User: The target is an ArsR family transcriptional regulator from Peptococcus.

Target sequence: MDKGQPAAGKGWDHLPGDQDLAALTTLFKVLGDPTRVRILWTLAQGQCCVVHIAEALGMSQSAISHQLRVLKGARLVKSTRDGRNRVYALDDDHVAQIFRQGLAHIMER

Starting nanobody, numbered sequentially: QVQLQESGGGLVQPGGSLRLSCAASGSLRIYVSFGWYRQPPGKQREWVATIILFDLENYADSVKGRFAISRDNAKNTVYLQMNDLKPEDTAVYYCNARGFNGESWGQGTQVTVSS

Folding the sequences together gives this model.
Amino acid sequence: MDKGQPAAGKGWDHLPGDQDLAALTTLFKVLGDPTRVRILWTLAQGQCCVVHIAEALGMSQSAISHQLRVLKGARLVKSTRDGRNRVYALDDDHVAQIFRQGLAHIMER
Amino acid sequence: QVQLQESGGGLVQPGGSLRLSCAASGSLRIYVSFGWYRQPPGKQREWVATIILFDLENYADSVKGRFAISRDNAKNTVYLQMNDLKPEDTAVYYCNARGFNGESWGQGTQVTVSS
């Protein structure tokens, strides 16, 4: 068994711990799904509730809700209340930058 | 599906400029890409330019450096700025909006470049 170091530092002036590497691996695994990529694409254009995401993707609200729970667990999206509805957005600008770099790379001439 | 309406076409001399507009009847939020296509006389429709998320743009080689695509989400409008126009740019220009579950096309606007 690994020795499981608690609370590895966030600075990049030393190696990440095993927990940080596992979190990074999970991030890429969650990103590697066509449906979740489409949800992230929709949210990169602006925050949305489940109803609007489902409309944009032509999927049921229950299927979208399930995917949003997975994305939120991976810290790729966040939610807040807007009146009676819960709205979702990309978790932070780093998530948007990952998307932008990936898109820019695949659209190179 | 939203309705798309192009405008701004017309007759222009070589070297001139035109700006095409594509107005949508509703929100563009449900779409993932917006594009311009053109159909020259007697030819098949061909791709001209696309704008997607983060305002990333891509252009056909024949128009790079002369055309610029842009959008204004507040006005639900996509634009094509066409500079240094040439006779071979003569075509009907179509606006396209594409989402994950369908696409919409405008009716087209004629651009004619001649002396």

Expert: All structures and binding outcomes here are computed, and none has been measured.

User: Is the variant with R29Y and L53I predicted to bind more strongly?

Expert: Yes, much more strongly, and it becomes the working design. In CDR1, Arg29 only grazes the target, whereas Tyr29 rests against its Cys48, His52 and Glu55 and hydrogen-bonds to Glu55. In CDR2, Ile53 keeps the leucine's contacts with target Trp41, Gln45 and Leu103, trading Ala44 for Phe99. Either replacement could drive the gain.

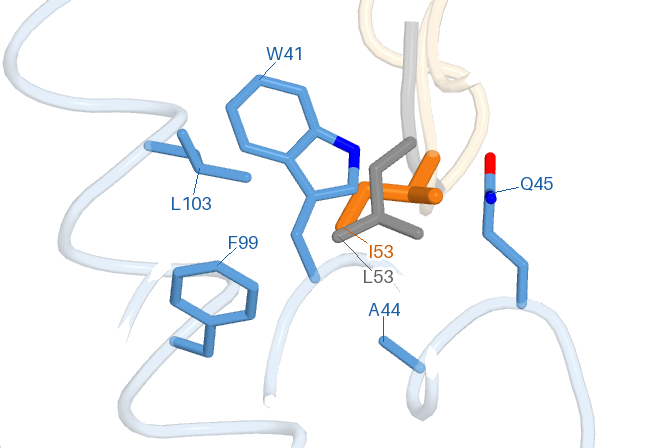
L53I beside target Trp41, Phe99 and Leu103, with the old side chain gray, the new one orange and target residues blue. Here and below, any dashes link polar atoms that lie close in one sampled model; the text follows the consensus of the predictions, so the two can differ.

User: Would Y29F, I30G and I53P be worth keeping?

Expert: No, predicted binding declines sharply. Phe29 lacks the hydroxyl and loses the hydrogen bond to target Glu55, while Gly30 gives up the isoleucine's packing on that residue. Pro53 no longer reaches target Phe99 or Leu103. The binder's Arg71 gains a hydrogen bond to target Gln45, but its Tyr31 loses one, and these losses probably add up.

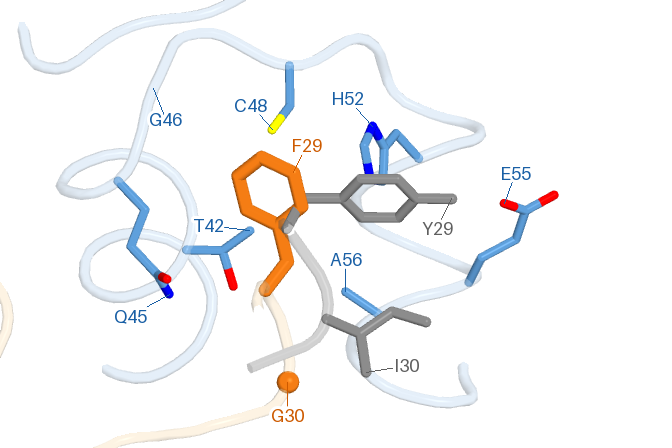
Y29F and I30G near target Cys48, His52, Glu55 and Ala56.

User: Is the variant with Y31I and F100W expected to bind worse?

Expert: No, better, and both replacements enter the working design. Binder position 31 bonds to target Gln45 through its backbone, which isoleucine preserves. In CDR3, Trp100 keeps the phenylalanine's packing on target Arg38 and Trp41, and adds Leu57 and a hydrogen bond to Thr42. The larger ring, with its NH donor, is the likelier contributor, though it is not tested alone.

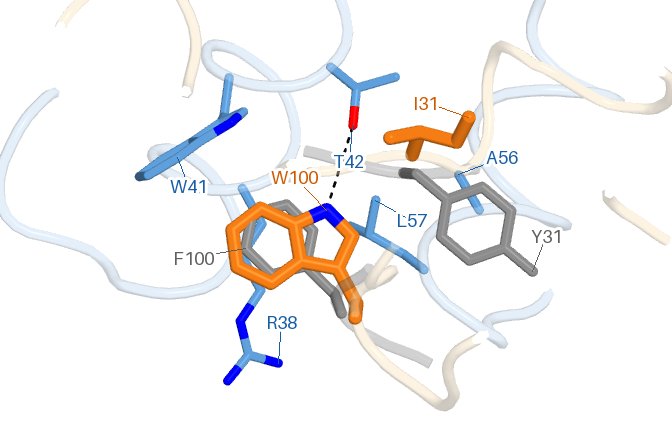
F100W and Y31I with target Arg38, Trp41, Thr42 and Leu57.

User: Do Y29R, F54G and L56I weaken or strengthen the grip?

Expert: They weaken the predicted grip greatly, leaving no reliable model of the complex. In the working design, Tyr29 holds target His52 and Glu55, Phe54 covers target Ala44, Ala96, Phe99 and Arg100, and Leu56 meets target Leu103, Ala104 and Met107. Removing two aromatic rings and reshaping the leucine plausibly disturbs too much at once.

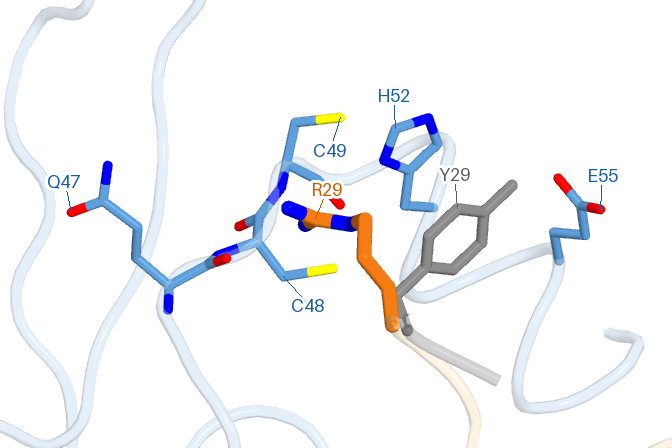
Y29R laid onto the earlier design's pose, near target Cys48, His52 and Glu55.

User: If I drop the variant with F54W and N58E, do I miss a better binder?

Expert: No, predicted binding declines. Trp54 touches the same target residues as Phe54, and Glu58 sits more closely against target Met107 than the asparagine does. The binder's Ile52 loses target Leu103, while its Leu56 gains target Arg100. These contacts do not clearly explain the decline.

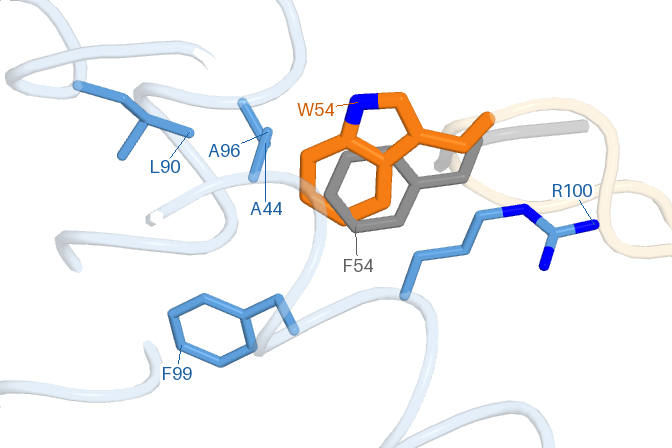
F54W among target Ala44, Leu90, Ala96, Phe99 and Arg100.

User: Say what L56Q and N101K do to the interaction.

Expert: They loosen it severely in the prediction, and no dependable binding pose emerges. The binder's Leu56 normally lies on the nonpolar side chains of target Leu103, Ala104 and Met107, where a polar amide is probably a poor substitute. Lysine also replaces the binder's Asn101, which hydrogen-bonds to the backbone of target Leu57, so the blame may be shared.

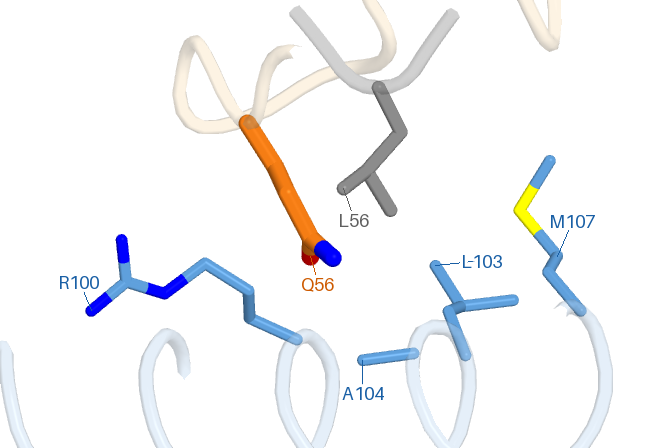
L56Q beside target Arg100, Leu103, Ala104 and Met107.

User: Is the variant with S27T, Y29F and W100M predicted to bind more strongly?

Expert: No, far more weakly, and it cannot be placed on the target with confidence. The binder's Ser27 only brushes target Glu55, so the other replacements seem likelier causes. Phe29 cannot make the tyrosine's hydrogen bond to that glutamate, and flexible Met100 lacks the broad ring that tryptophan lays against target Arg38, Trp41 and Leu57.

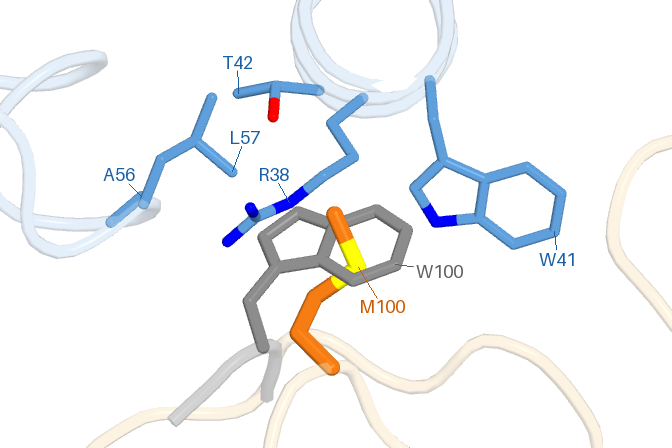
W100M with target Arg38, Trp41, Thr42 and Leu57.

User: Would I30K and N58K be worth adopting?

Expert: Not especially; predicted binding barely changes, so the working design stays. Lys30 keeps the isoleucine's contact with target Ala56 and adds Glu55, while Lys58 settles against target Met107, which the asparagine hardly reaches. Both binder positions seem to lie at the rim, where a charge is tolerated without adding much.

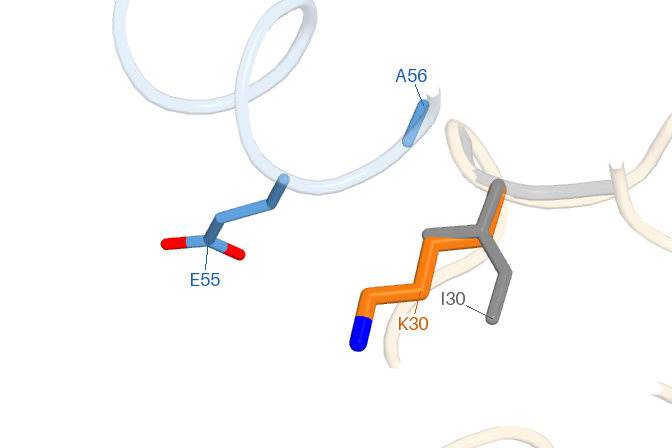
I30K next to target Glu55 and Ala56.

User: Is the variant with V32L, W100F and N101R expected to bind worse?

Expert: Yes, much worse. Leu32 still touches target Trp41 but loses the backbone hydrogen bond that Val32 makes to it. Phe100 keeps the tryptophan's packing partners but cannot bond to target Thr42. Arg101 trades the asparagine's bond to the backbone of target Leu57 for one to that of Glu55, and spreads over target Ala56, Leu57 and Gly58. That extra contact apparently fails to compensate.

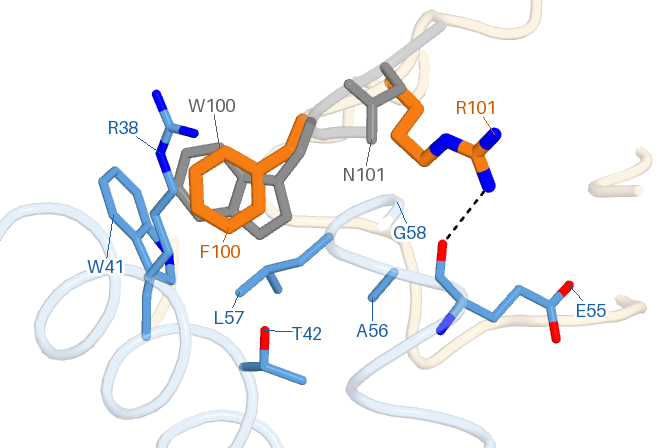
W100F and N101R near target Arg38, Trp41, Thr42, Glu55 and Leu57.

User: Do V32A, E57T and N101Y weaken or strengthen the grip?

Expert: They strengthen the predicted grip, and all three join the working design. Ala32 retains both the packing and the backbone hydrogen bond with target Trp41, so a methyl group seems sufficient there. Thr57, like the glutamate before it, only skims target Met107. Tyr101 packs against target Leu57 in place of the asparagine's hydrogen bond. A ring plausibly suits that leucine, but the credit cannot be divided.

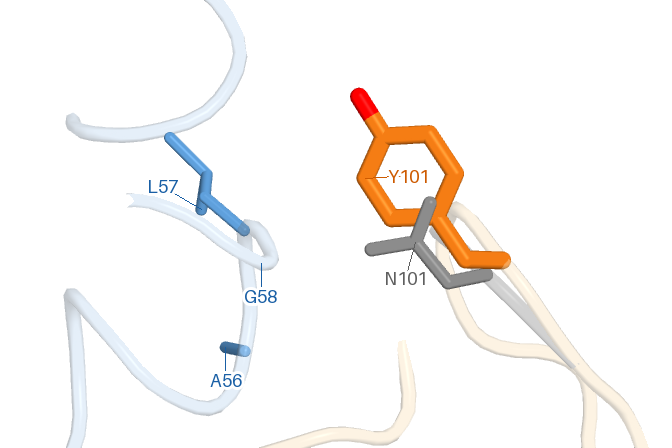
N101Y beside target Ala56, Leu57 and Gly58.

User: Would skipping the variant with A32V and L56R mean missing a better binder?

Expert: No, predicted binding falls steeply. Val32 makes the same contacts with target Trp41 as alanine does. Arg56 still touches target Ala104 and Met107 but loses Leu103, and brings a positive charge to a nonpolar patch near target Arg100. Since earlier working designs carry Val32, the arginine is the stronger suspect.

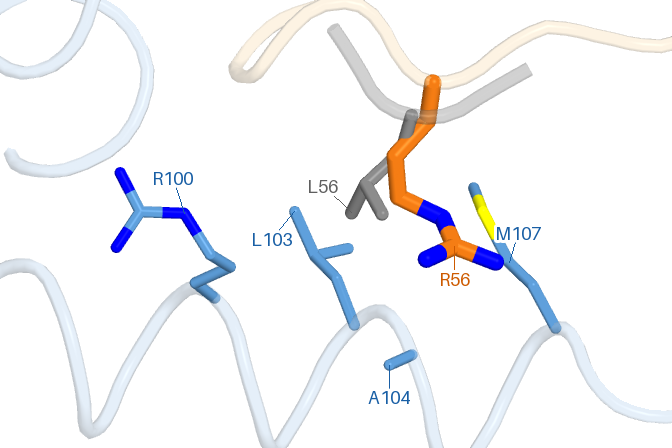
L56R near target Arg100, Leu103, Ala104 and Met107.

User: Say what A32V and I53P do to the interaction.

Expert: They are predicted to loosen it. Val32 again preserves the contacts with target Trp41. Pro53 keeps target Trp41, Ala44 and Gln45 but loses Phe99 and Leu103, and the binder's Ile52 and Leu56 both slip off target Met107. New contacts elsewhere, including a bond from binder Arg71 to target Gln45, apparently do not make up for the thinner hydrophobic packing.

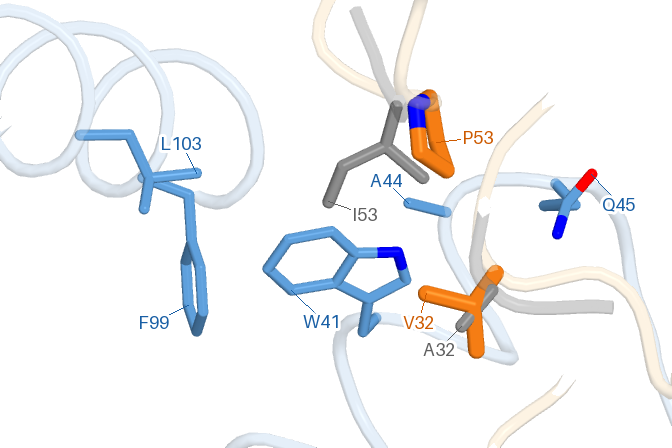
I53P and A32V with target Trp41, Ala44, Gln45, Phe99 and Leu103.

User: Is the variant with Y29A and A32I predicted to bind more strongly?

Expert: No, far more weakly. Ala29 makes no lasting contact, giving up the tyrosine's hold on target His52 and Glu55. Ile32 touches target Trp41 but loses the backbone hydrogen bond, as Leu32 does, which suggests that bulk here pushes the loop away. The binder's Leu56 also loses target Met107.

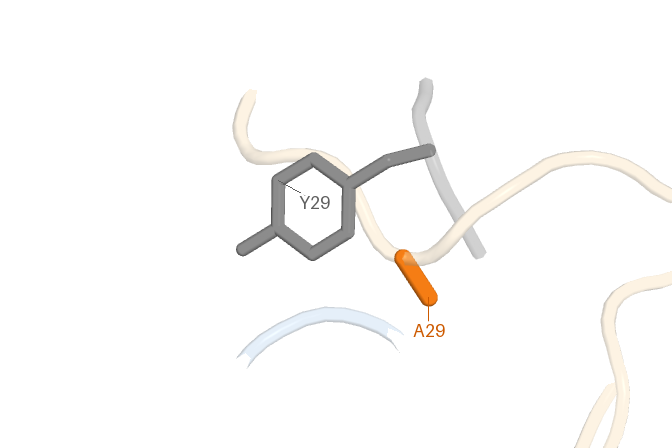
Y29A, with the old binder laid onto the new pose and no target residue close enough to draw.

User: Would I30K and Y101F be worth keeping?

Expert: Not especially; predicted binding is about the same, and neither is carried forward. Lys30 only grazes target Glu55 and Ala56, whereas isoleucine packs on Ala56. Phe101 rests on target Leu57 just as the tyrosine does, suggesting that the hydroxyl is dispensable at this binder position.

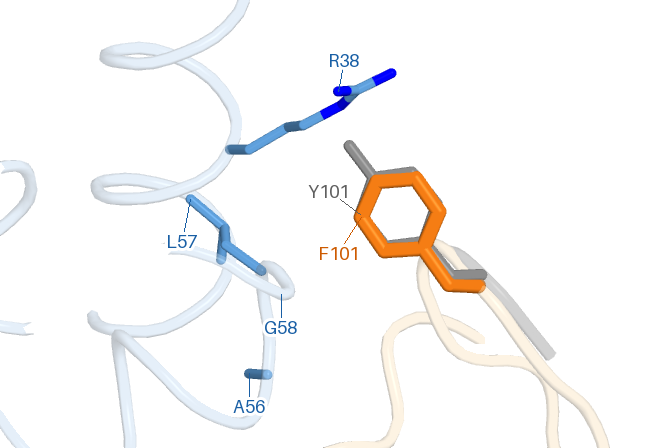
Y101F near target Arg38, Ala56, Leu57 and Gly58.

User: Is the variant with Y29V, I31E and L56E expected to bind worse?

Expert: Yes, far worse, with no trustworthy pose from which to read contacts. Val29 lacks the reach and hydroxyl that tyrosine offers target His52 and Glu55. Glu31 could in principle keep the isoleucine's backbone bond to target Gln45, but Glu56 would put a charge where leucine meets target Leu103, Ala104 and Met107. Any of the three may contribute.

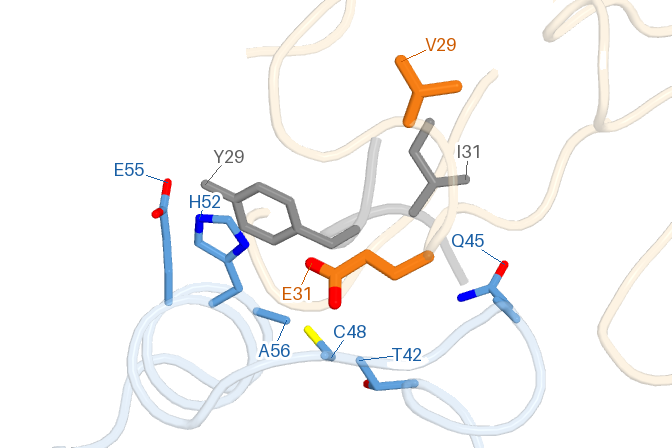
I31E and Y29V laid onto the earlier design's pose, near target Gln45, His52 and Glu55.

User: Do I53L and T57Y weaken or strengthen the grip?

Expert: They weaken the predicted grip greatly. Leu53 keeps target Ala44 and Gln45 but loses the isoleucine's contacts with Trp41, Phe99 and Leu103. Tyr57 finds no stable partner, where threonine skims target Met107. The binder's Phe54 also loses target Ala44, and its Tyr101 loses target Leu57. Isoleucine's branching may fit better here, though the bulky Tyr57 could also unsettle the loop.

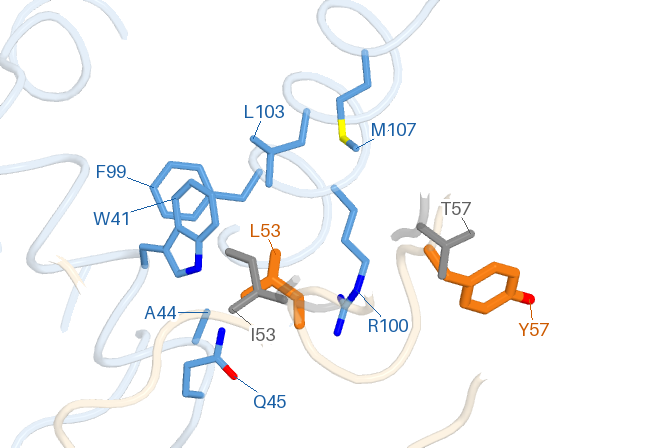
I53L and T57Y with target Trp41, Ala44, Gln45, Phe99, Leu103 and Met107.

User: Which design is best overall?

Expert: The working design carrying R29Y, Y31I, V32A, L53I, E57T, F100W and N101Y. It has a confidently modelled interface and is predicted to bind far better than the starting nanobody.

Its sequence: QVQLQESGGGLVQPGGSLRLSCAASGSLYIIASFGWYRQPPGKQREWVATIIIFDLTNYADSVKGRFAISRDNAKNTVYLQMNDLKPEDTAVYYCNARGWYGESWGQGTQVTVSS

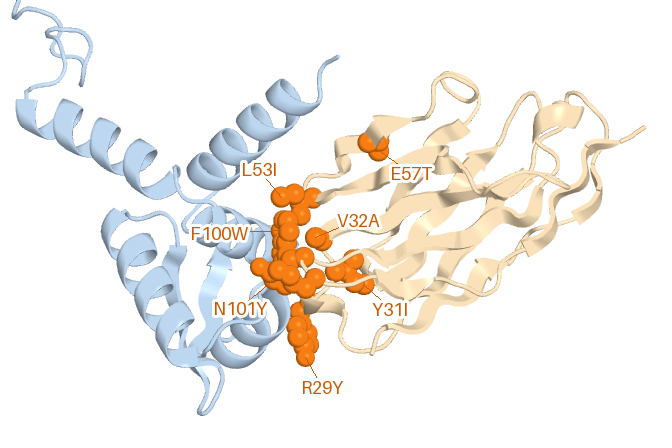
The whole final complex, with the target pale blue, the binder pale orange and side chains that differ from the start as orange spheres.

User: What does this target want from a binder?

Expert: The predictions favor hydrophobic cover of the helical surface around target Trp41, Phe99, Leu103 and Met107, supplied by the binder's Ile52, Ile53, Phe54 and Leu56. In CDR1, they favor Tyr29, whose ring and hydroxyl engage target His52 and Glu55, and a small residue at 32, with the backbones of 31 and 32 bonding to target Gln45 and Trp41. In CDR3, they favor Trp100 against target Arg38, Trp41 and Leu57, although its bond to Thr42 is absent from the final model, and tyrosine or phenylalanine at 101. Binder positions 30 and 58 tolerate lysine.

Because replacements always come in groups, the cautions are inferences. On the binder, the predictions argue against losing Tyr29 or Trp100, placing leucine or isoleucine at 32, placing proline or leucine at 53, and replacing Phe54 or Leu56, particularly with a polar or charged side chain at 56.